Designing an antibody against mandibular organ-inhibiting hormone

The starting design is an antibody Fv whose heavy chain (HC) and light chain (LC) rest against a mostly helical face of mandibular organ-inhibiting hormone from Libinia emarginata. All structures and binding effects here are computed, not measured.

Target: QIFDPSCKGLYDRGLFSDLEHVCKDCYNLYRNPQVTSACRVNCYSNRVFRQCMEDLLLMEDFDKYARAIQTV

Starting design: VH: QVQLQQSGPRLVRPSQTLSLTCAISGDSVSSSSAGWSWIRQSPSRGLEWLGRTNYRTRWKDDYAVSVKSRITVNPDTSRNQFTLQLNSVTPEDTALYYCARDLGIFPPSGALFDYWGQGTLVTVSS VL: QSALTQPASVSGSPGQSITISCTGTSSDLEIFNWFSWYQQHPDKAPKVLLYEVSKRPSGVSSRFSGSKSGNTASLTISGLQAEDQADYHCSSFTLDLVWVFGGGTKLTVL

Predicted structure:
Amino acid sequence: QIFDPSCKGLYDRGLFSDLEHVCKDCYNLYRNPQVTSACRVNCYSNRVFRQCMEDLLLMEDFDKYARAIQTV
Amino acid sequence: QVQLQQSGPRLVRPSQTLSLTCAISGDSVSSSSAGWSWIRQSPSRGLEWLGRTNYRTRWKDDYAVSVKSRITVNPDTSRNQFTLQLNSVTPEDTALYYCARDLGIFPPSGALFDYWGQGTLVTVSS
Amino acid sequence: QSALTQPASVSGSPGQSITISCTGTSSDLEIFNWFSWYQQHPDKAPKVLLYEVSKRPSGVSSRFSGSKSGNTASLTISGLQAEDQADYHCSSFTLDLVWVFGGGTKLTVL
């Protein structure tokens, strides 16, 4: 699995898998590769990722994903 | 066929609040497939996007950094319209104001403004 | 102040082709295809000509075409006609979920 070069923190397969799963589910929702690519930018630290979480109804888990973004 | 009809005062005094309304027909302000934006145009600045409200799982607003502290865009589902409020105006806010349907990057339509209101020239002057 | 740079004016003769450029500075604009183009005649609202760089909405002539290279989008008008005399605006959506516009280009048909 290829990491975004902007990810400079801890390499953790579980955390990356959690973050990537959000972007893959967002693709299934929007069916637009540009949205999915945008979701990953800046090591998932972007407004598209946040929008994907909201649209996927994942905001109850926001702290989990926010901590993952800060770690990777 | 979507139509956007604007209304509101054309003269506003400095320091007051500019308020404009955009009535929607042929679509719903609460449609999950579109957002609703305000854009203004002046000779010195050209077209300038101001802000948007949209509904998906909840109402969300996004605003241009240049006006973020003074702007509110409000939906009104009962009248199927949305409004612009721009506080503390100065003569530099004099412009032709448009409302537009905002499709953004979120599918299915790609990123564009496909329908525009007729425009409202607002002058800010003592 | 414009995040997208357009020439202030361009001109051409009927039947010729002209190209209007729109250049951004953000690397996001190189990666994503979120450029759109709008035609505006005097005293009228803008009308979309192209979106996603090169896609034409229904009803827009195939004389209007678009391309992108790096962070520069281009609008080409072929078979120039008198009614093409108008202002042309480029725009892009951004990763901050906001829009930016170019300064606009006045096209004169001589």

Numbering runs sequentially along each chain. HC Arg58, Lys60 and Asp62 form salt bridges, HC Pro107 lies against target Tyr30, and LC Phe32 and Leu95 cover target Ala38 and Val41.

1. Q: What does HC R56K + HC K60R + LC L97F do? The original residues meet target Tyr30, Gln51/Glu54 and Arg47, respectively. A: The mutant is predicted to bind slightly better and is kept. The hydrogen bonds and salt bridge survive, HC Lys56 reaches target Asp55, and LC Phe97 adds target Val48. The larger ring may help, but no mutation is tested alone.

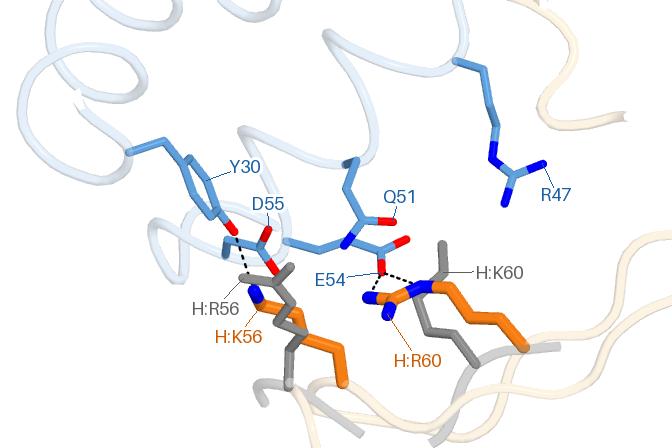
HC K60R + HC R56K, old side chains gray and new orange, with target Tyr30, Arg47, Gln51, Glu54 and Asp55 in blue. These views use one predicted model apiece and draw its polar contacts as dashes; some don't hold up in repeat predictions, and the text doesn't count them.

2. Q: HC Arg58 forms a salt bridge with target Glu54. What follows from HC R58T? A: Predicted binding is about the same, and the mutation is dropped. The short, neutral threonine makes no lasting contact, suggesting that this bridge is dispensable.

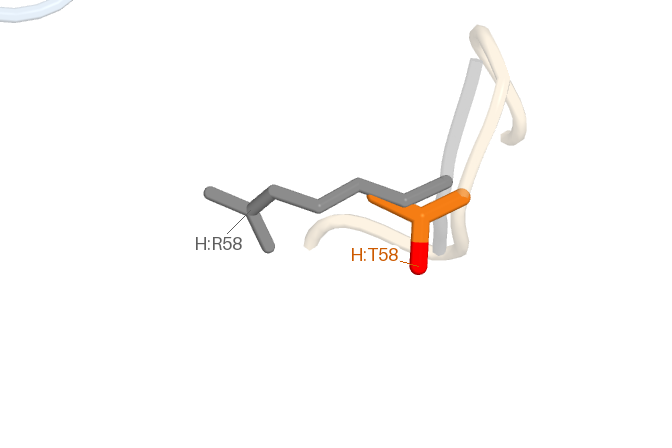
HC R58T, with the old binder overlaid on the new pose.

3. Q: How does HC L112E + LC L29I + LC W34F + LC F97L fare? Neither original leucine holds the target; LC Trp34 touches target Ala38, and LC Phe97 target Arg47 and Val48. A: It is predicted to bind worse. The smaller side chains lose Ala38 and Val48, and LC Phe32 loses target Ser37 and Val41. Reduced nonpolar coverage may be responsible.

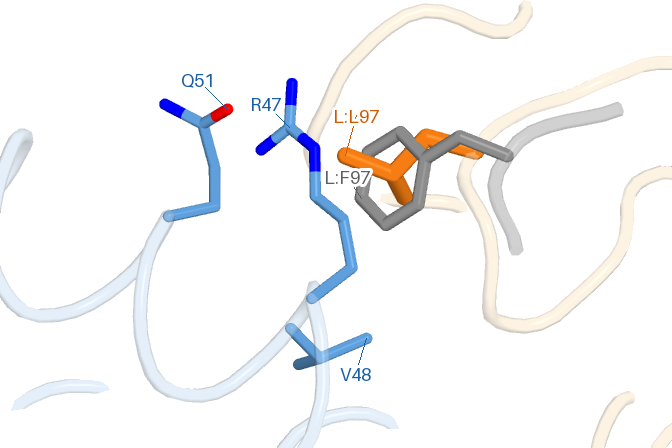
LC F97L with target Arg47, Val48 and Gln51.

4. Q: HC Leu103 has no stable target contact. What about HC L103K? A: The mutant is predicted to bind slightly worse. Lysine finds no partner either, while LC Phe32 loses target Ser37 and Val41, suggesting an indirect effect.

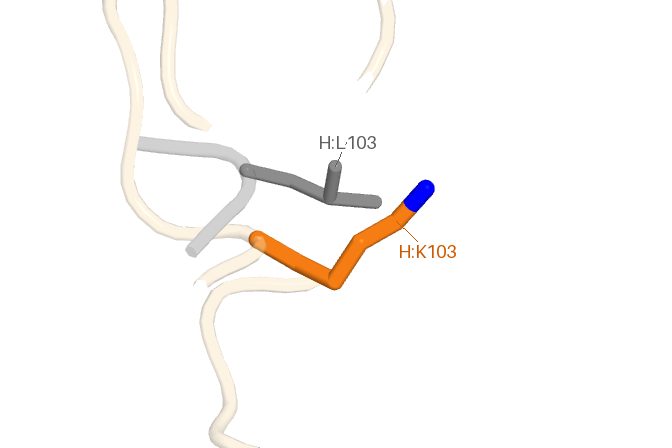
A close-up of HC L103K.

5. Q: What happens with HC L112K + HC F113L + LC W34F? Of these residues, only LC Trp34 touches the target, at Ala38. A: Predicted binding holds level, and nothing is adopted. LC Phe34 rests against target Gln34 instead. Opposing effects could be hidden in this combination.

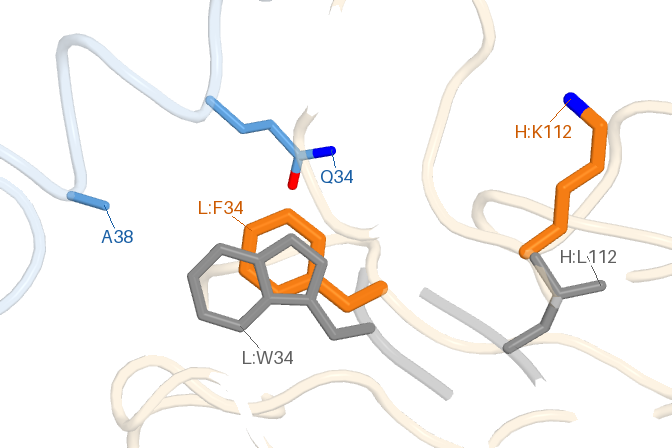
LC W34F + HC L112K with target Gln34 and Ala38.

6. Q: And HC R58Y + HC F106I + HC P107L + LC L95V? In order, the old residues contact target Glu54, Tyr30/Val35/Gln51, Tyr30 and Ala38/Val41. A: This mutant is predicted to bind worse. LC Val95 gains backbone hydrogen bonds to target Arg47 and Val48, but HC Ile106 has no lasting contact. Losing that aromatic ring may outweigh the gains.

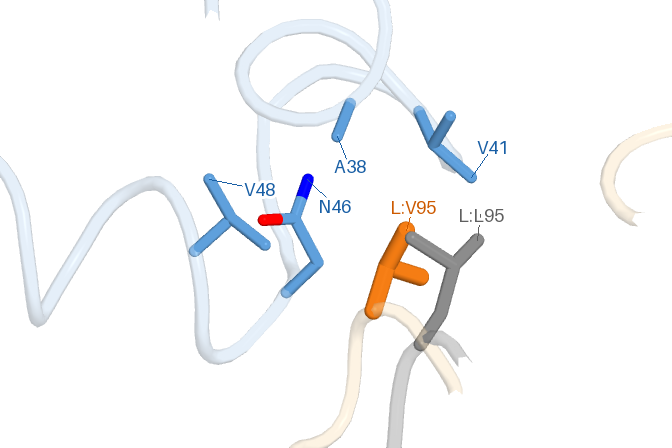
LC L95V with target Ala38, Val41, Asn46 and Val48.

7. Q: What does HC F113L + LC I31K + LC P57A + LC F97L do? LC Ile31 grazes target Gln34, LC Phe97 covers target Arg47 and Val48, and the others lack stable contacts. A: Predicted binding hardly changes, so the best design so far stands. HC Phe106 loses its contacts while HC Thr57 hydrogen-bonds to the backbone of target Glu54, possibly compensating.

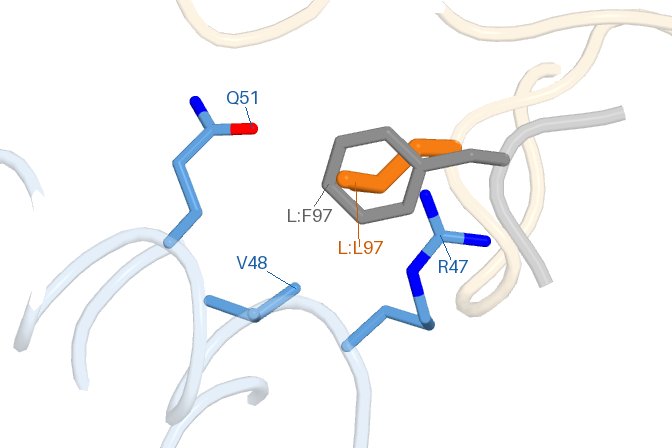
LC F97L beside target Arg47, Val48 and Gln51.

8. Q: How does HC R58K fare, replacing the arginine paired with target Glu54? A: It is predicted to bind about equally well and is set aside. Lysine only brushes Glu54, again suggesting that this bridge contributes little.

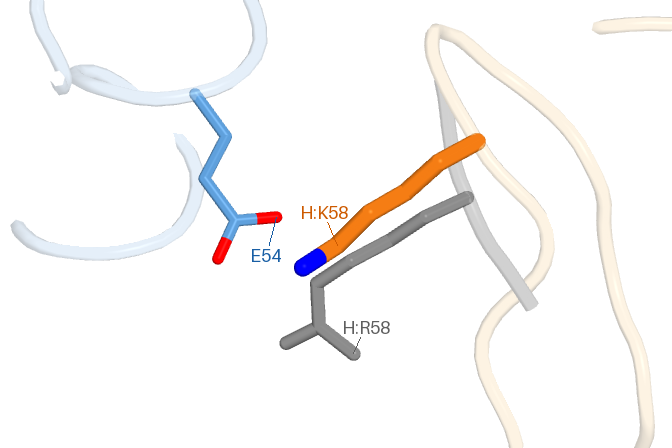
HC R58K with target Glu54.

9. Q: What about HC N54H + HC D114E + LC I31K + LC V98T? Among these, only LC Ile31 even grazes the target, at Gln34. A: Predicted to bind slightly better, this becomes the best design so far. The contacts are essentially unchanged and do not explain the gain.

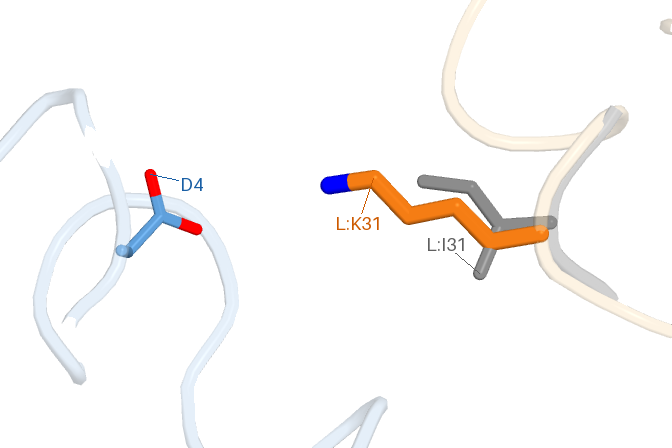
LC I31K with target Asp4.

10. Q: What follows from HC K56V + HC R58K + HC P107I + LC D28W? The old residues respectively brush target Tyr30, pair with Glu54, cover Tyr30/Asn32/Val35 and graze Val41. A: Predicted binding stays similar, and the mutations are dropped. HC Ile107 exchanges that packing for a backbone hydrogen bond to target Asn32, while HC Lys58 keeps the bridge. Gains and losses may cancel.

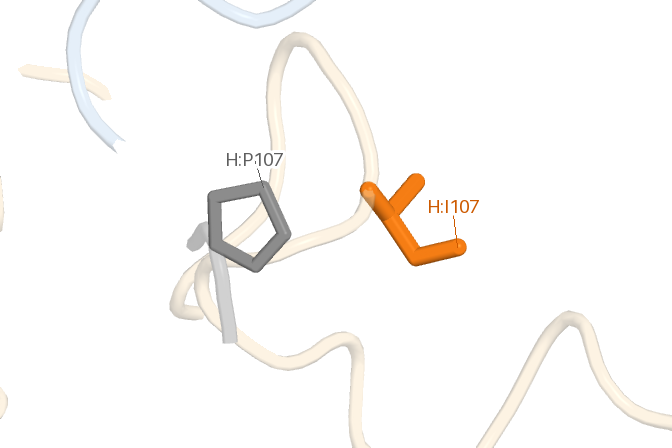
HC P107I, with the old binder overlaid on the new pose.

11. Q: How does HC K56I + LC W34F + LC F97L fare? The lysine brushes target Tyr30, the tryptophan hydrogen-bonds to target Gln34, and the phenylalanine covers target Arg47, Val48 and Gln51. A: It is predicted to bind worse. HC Ile56 settles against target Tyr30 and Asp55, but LC Phe34 lacks tryptophan's hydrogen-bond donor and LC Leu97 misses Val48. Mutant 3 shares both LC mutations, so shrinking these residues together may be costly.

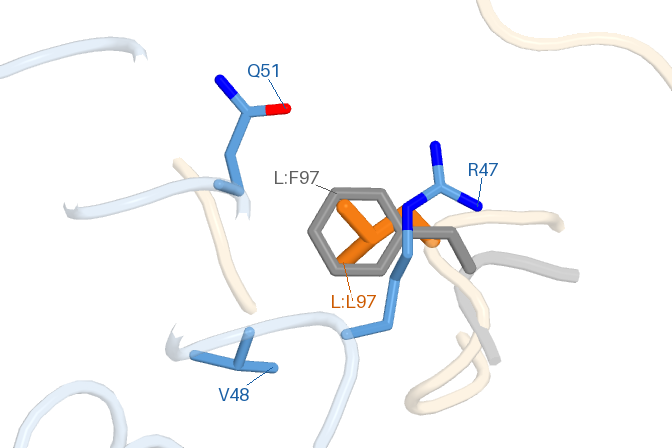
LC F97L near target Arg47, Val48 and Gln51.

12. Q: HC Leu112 makes no lasting target contact. What does HC L112K do alone? A: The mutant is predicted to bind better and is carried forward. Lysine makes none either, so contacts offer no explanation. In mutant 5, the accompanying mutations or different background may have masked the benefit.

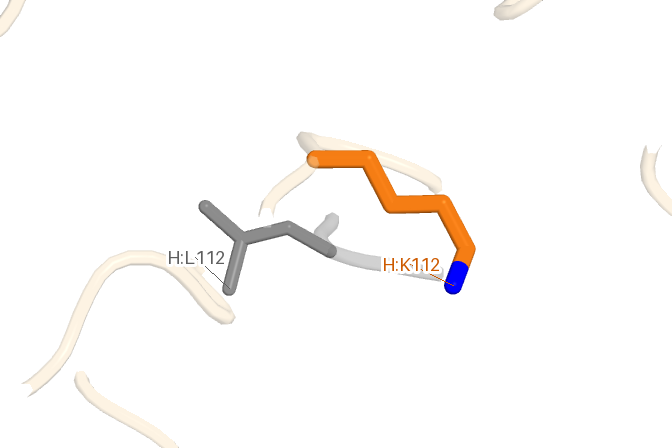
A close-up of HC L112K.

13. Q: HC Arg60 now forms a salt bridge with target Asp55. What about HC R60T? A: This one is predicted to bind worse. Threonine merely grazes target Arg47, and LC Asn33 loses a hydrogen bond to target Gln34. Although HC Lys56 takes over the bridge, a long, positive side chain seems useful at position 60.

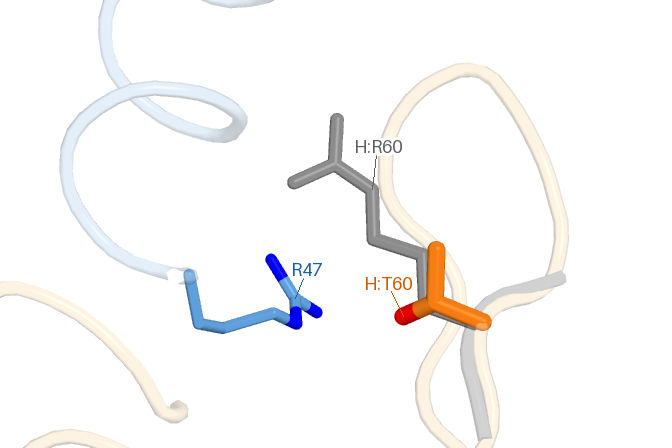
HC R60T with target Arg47, the old binder overlaid on the new pose.

14. Q: What happens with HC R58K + LC N33H + LC F97D? The old residues respectively pair with target Glu54, hydrogen-bond to Gln34 and cover Arg47/Val48/Gln51. A: The mutant is predicted to bind far worse, and its placement is too uncertain to read contacts. Since HC R58K alone was tolerated earlier, the LC mutations are the likelier cause, perhaps through lost hydrogen bonding or a charge placed against nonpolar Val48.

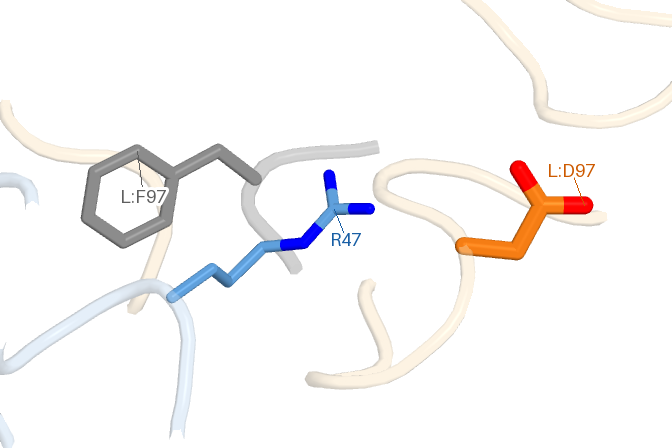
LC F97D with target Arg47, the old binder overlaid on the new pose.

15. Q: And HC L103K + HC F113L + LC W34F + LC W99Y? LC Trp34 brushes target Gln34 and Ala38; the rest lack stable contacts. A: The combination is predicted to bind worse. LC Phe34 still grazes Gln34, but neighbouring LC Asn33 loses its hydrogen bonds to that residue, which may account for the decline.

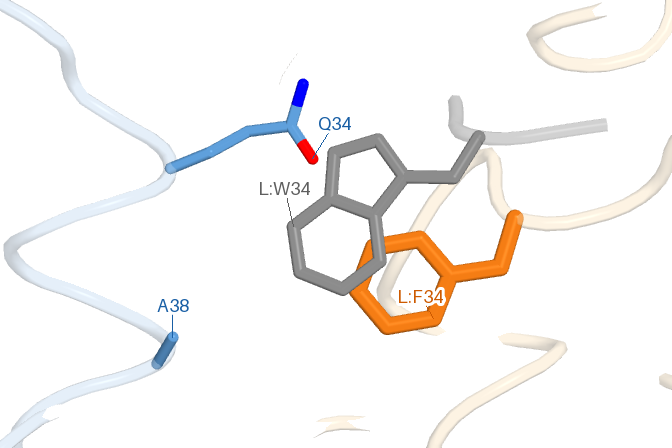
LC W34F with target Gln34 and Ala38.

16. Q: HC Pro107 lies against target Tyr30 and Val35. How does HC P107Y fare? A: It is predicted to bind worse. Tyrosine only skims target Tyr30 and Asn32, and LC Leu95 loses target Ala38 and Val41. Replacing compact proline with a bulky ring may shift how the antibody sits.

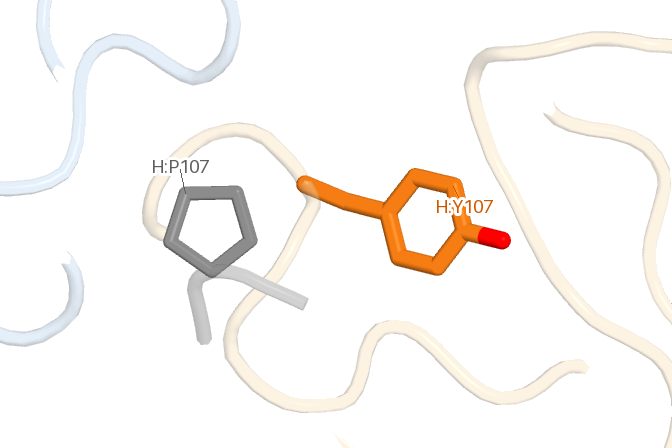
HC P107Y, with the old binder overlaid on the new pose.

The overall best is mutant 12, carrying HC N54H + R56K + K60R + L112K + D114E and LC I31K + L97F + V98T. It is predicted to bind far better than the start, with moderate confidence in the modelled interface.

Final design: VH: QVQLQQSGPRLVRPSQTLSLTCAISGDSVSSSSAGWSWIRQSPSRGLEWLGRTHYKTRWRDDYAVSVKSRITVNPDTSRNQFTLQLNSVTPEDTALYYCARDLGIFPPSGAKFEYWGQGTLVTVSS VL: QSALTQPASVSGSPGQSITISCTGTSSDLEKFNWFSWYQQHPDKAPKVLLYEVSKRPSGVSSRFSGSKSGNTASLTISGLQAEDQADYHCSSFTLDFTWVFGGGTKLTVL

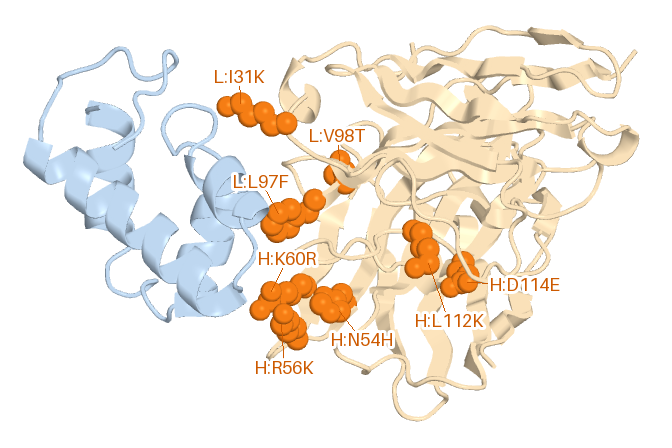
The final complex, target pale blue and binder pale orange, with side chains that differ from the start as orange spheres.

Against this target, the predictions favor aromatic packing supported by polar contacts. HC Phe106 covers target Cys26, Tyr30, Val35, Val48 and Gln51, with compact HC Pro107 alongside. LC Phe97 covers target Arg47, Val48 and Gln51, while nonpolar LC Phe32 and Leu95 share the patch around target Ala38. LC Asn33 hydrogen-bonds to target Gln34, positive HC Arg60 pairs with target Asp55, and negative HC Asp62 with target Arg47. LC Phe32 and HC Asp62 are never mutated, so their importance is inferred from contacts alone.

The predictions also favor lysine at HC 112, despite its lack of stable contact, and tolerate threonine or lysine at HC 58. They disfavor threonine at HC 60, tyrosine at HC 107 and, slightly, lysine at HC 103. Less certainly, because the evidence comes from combinations, they argue against removing the HC Phe106 ring, shrinking LC Trp34 and Phe97 together, or introducing LC N33H + F97D.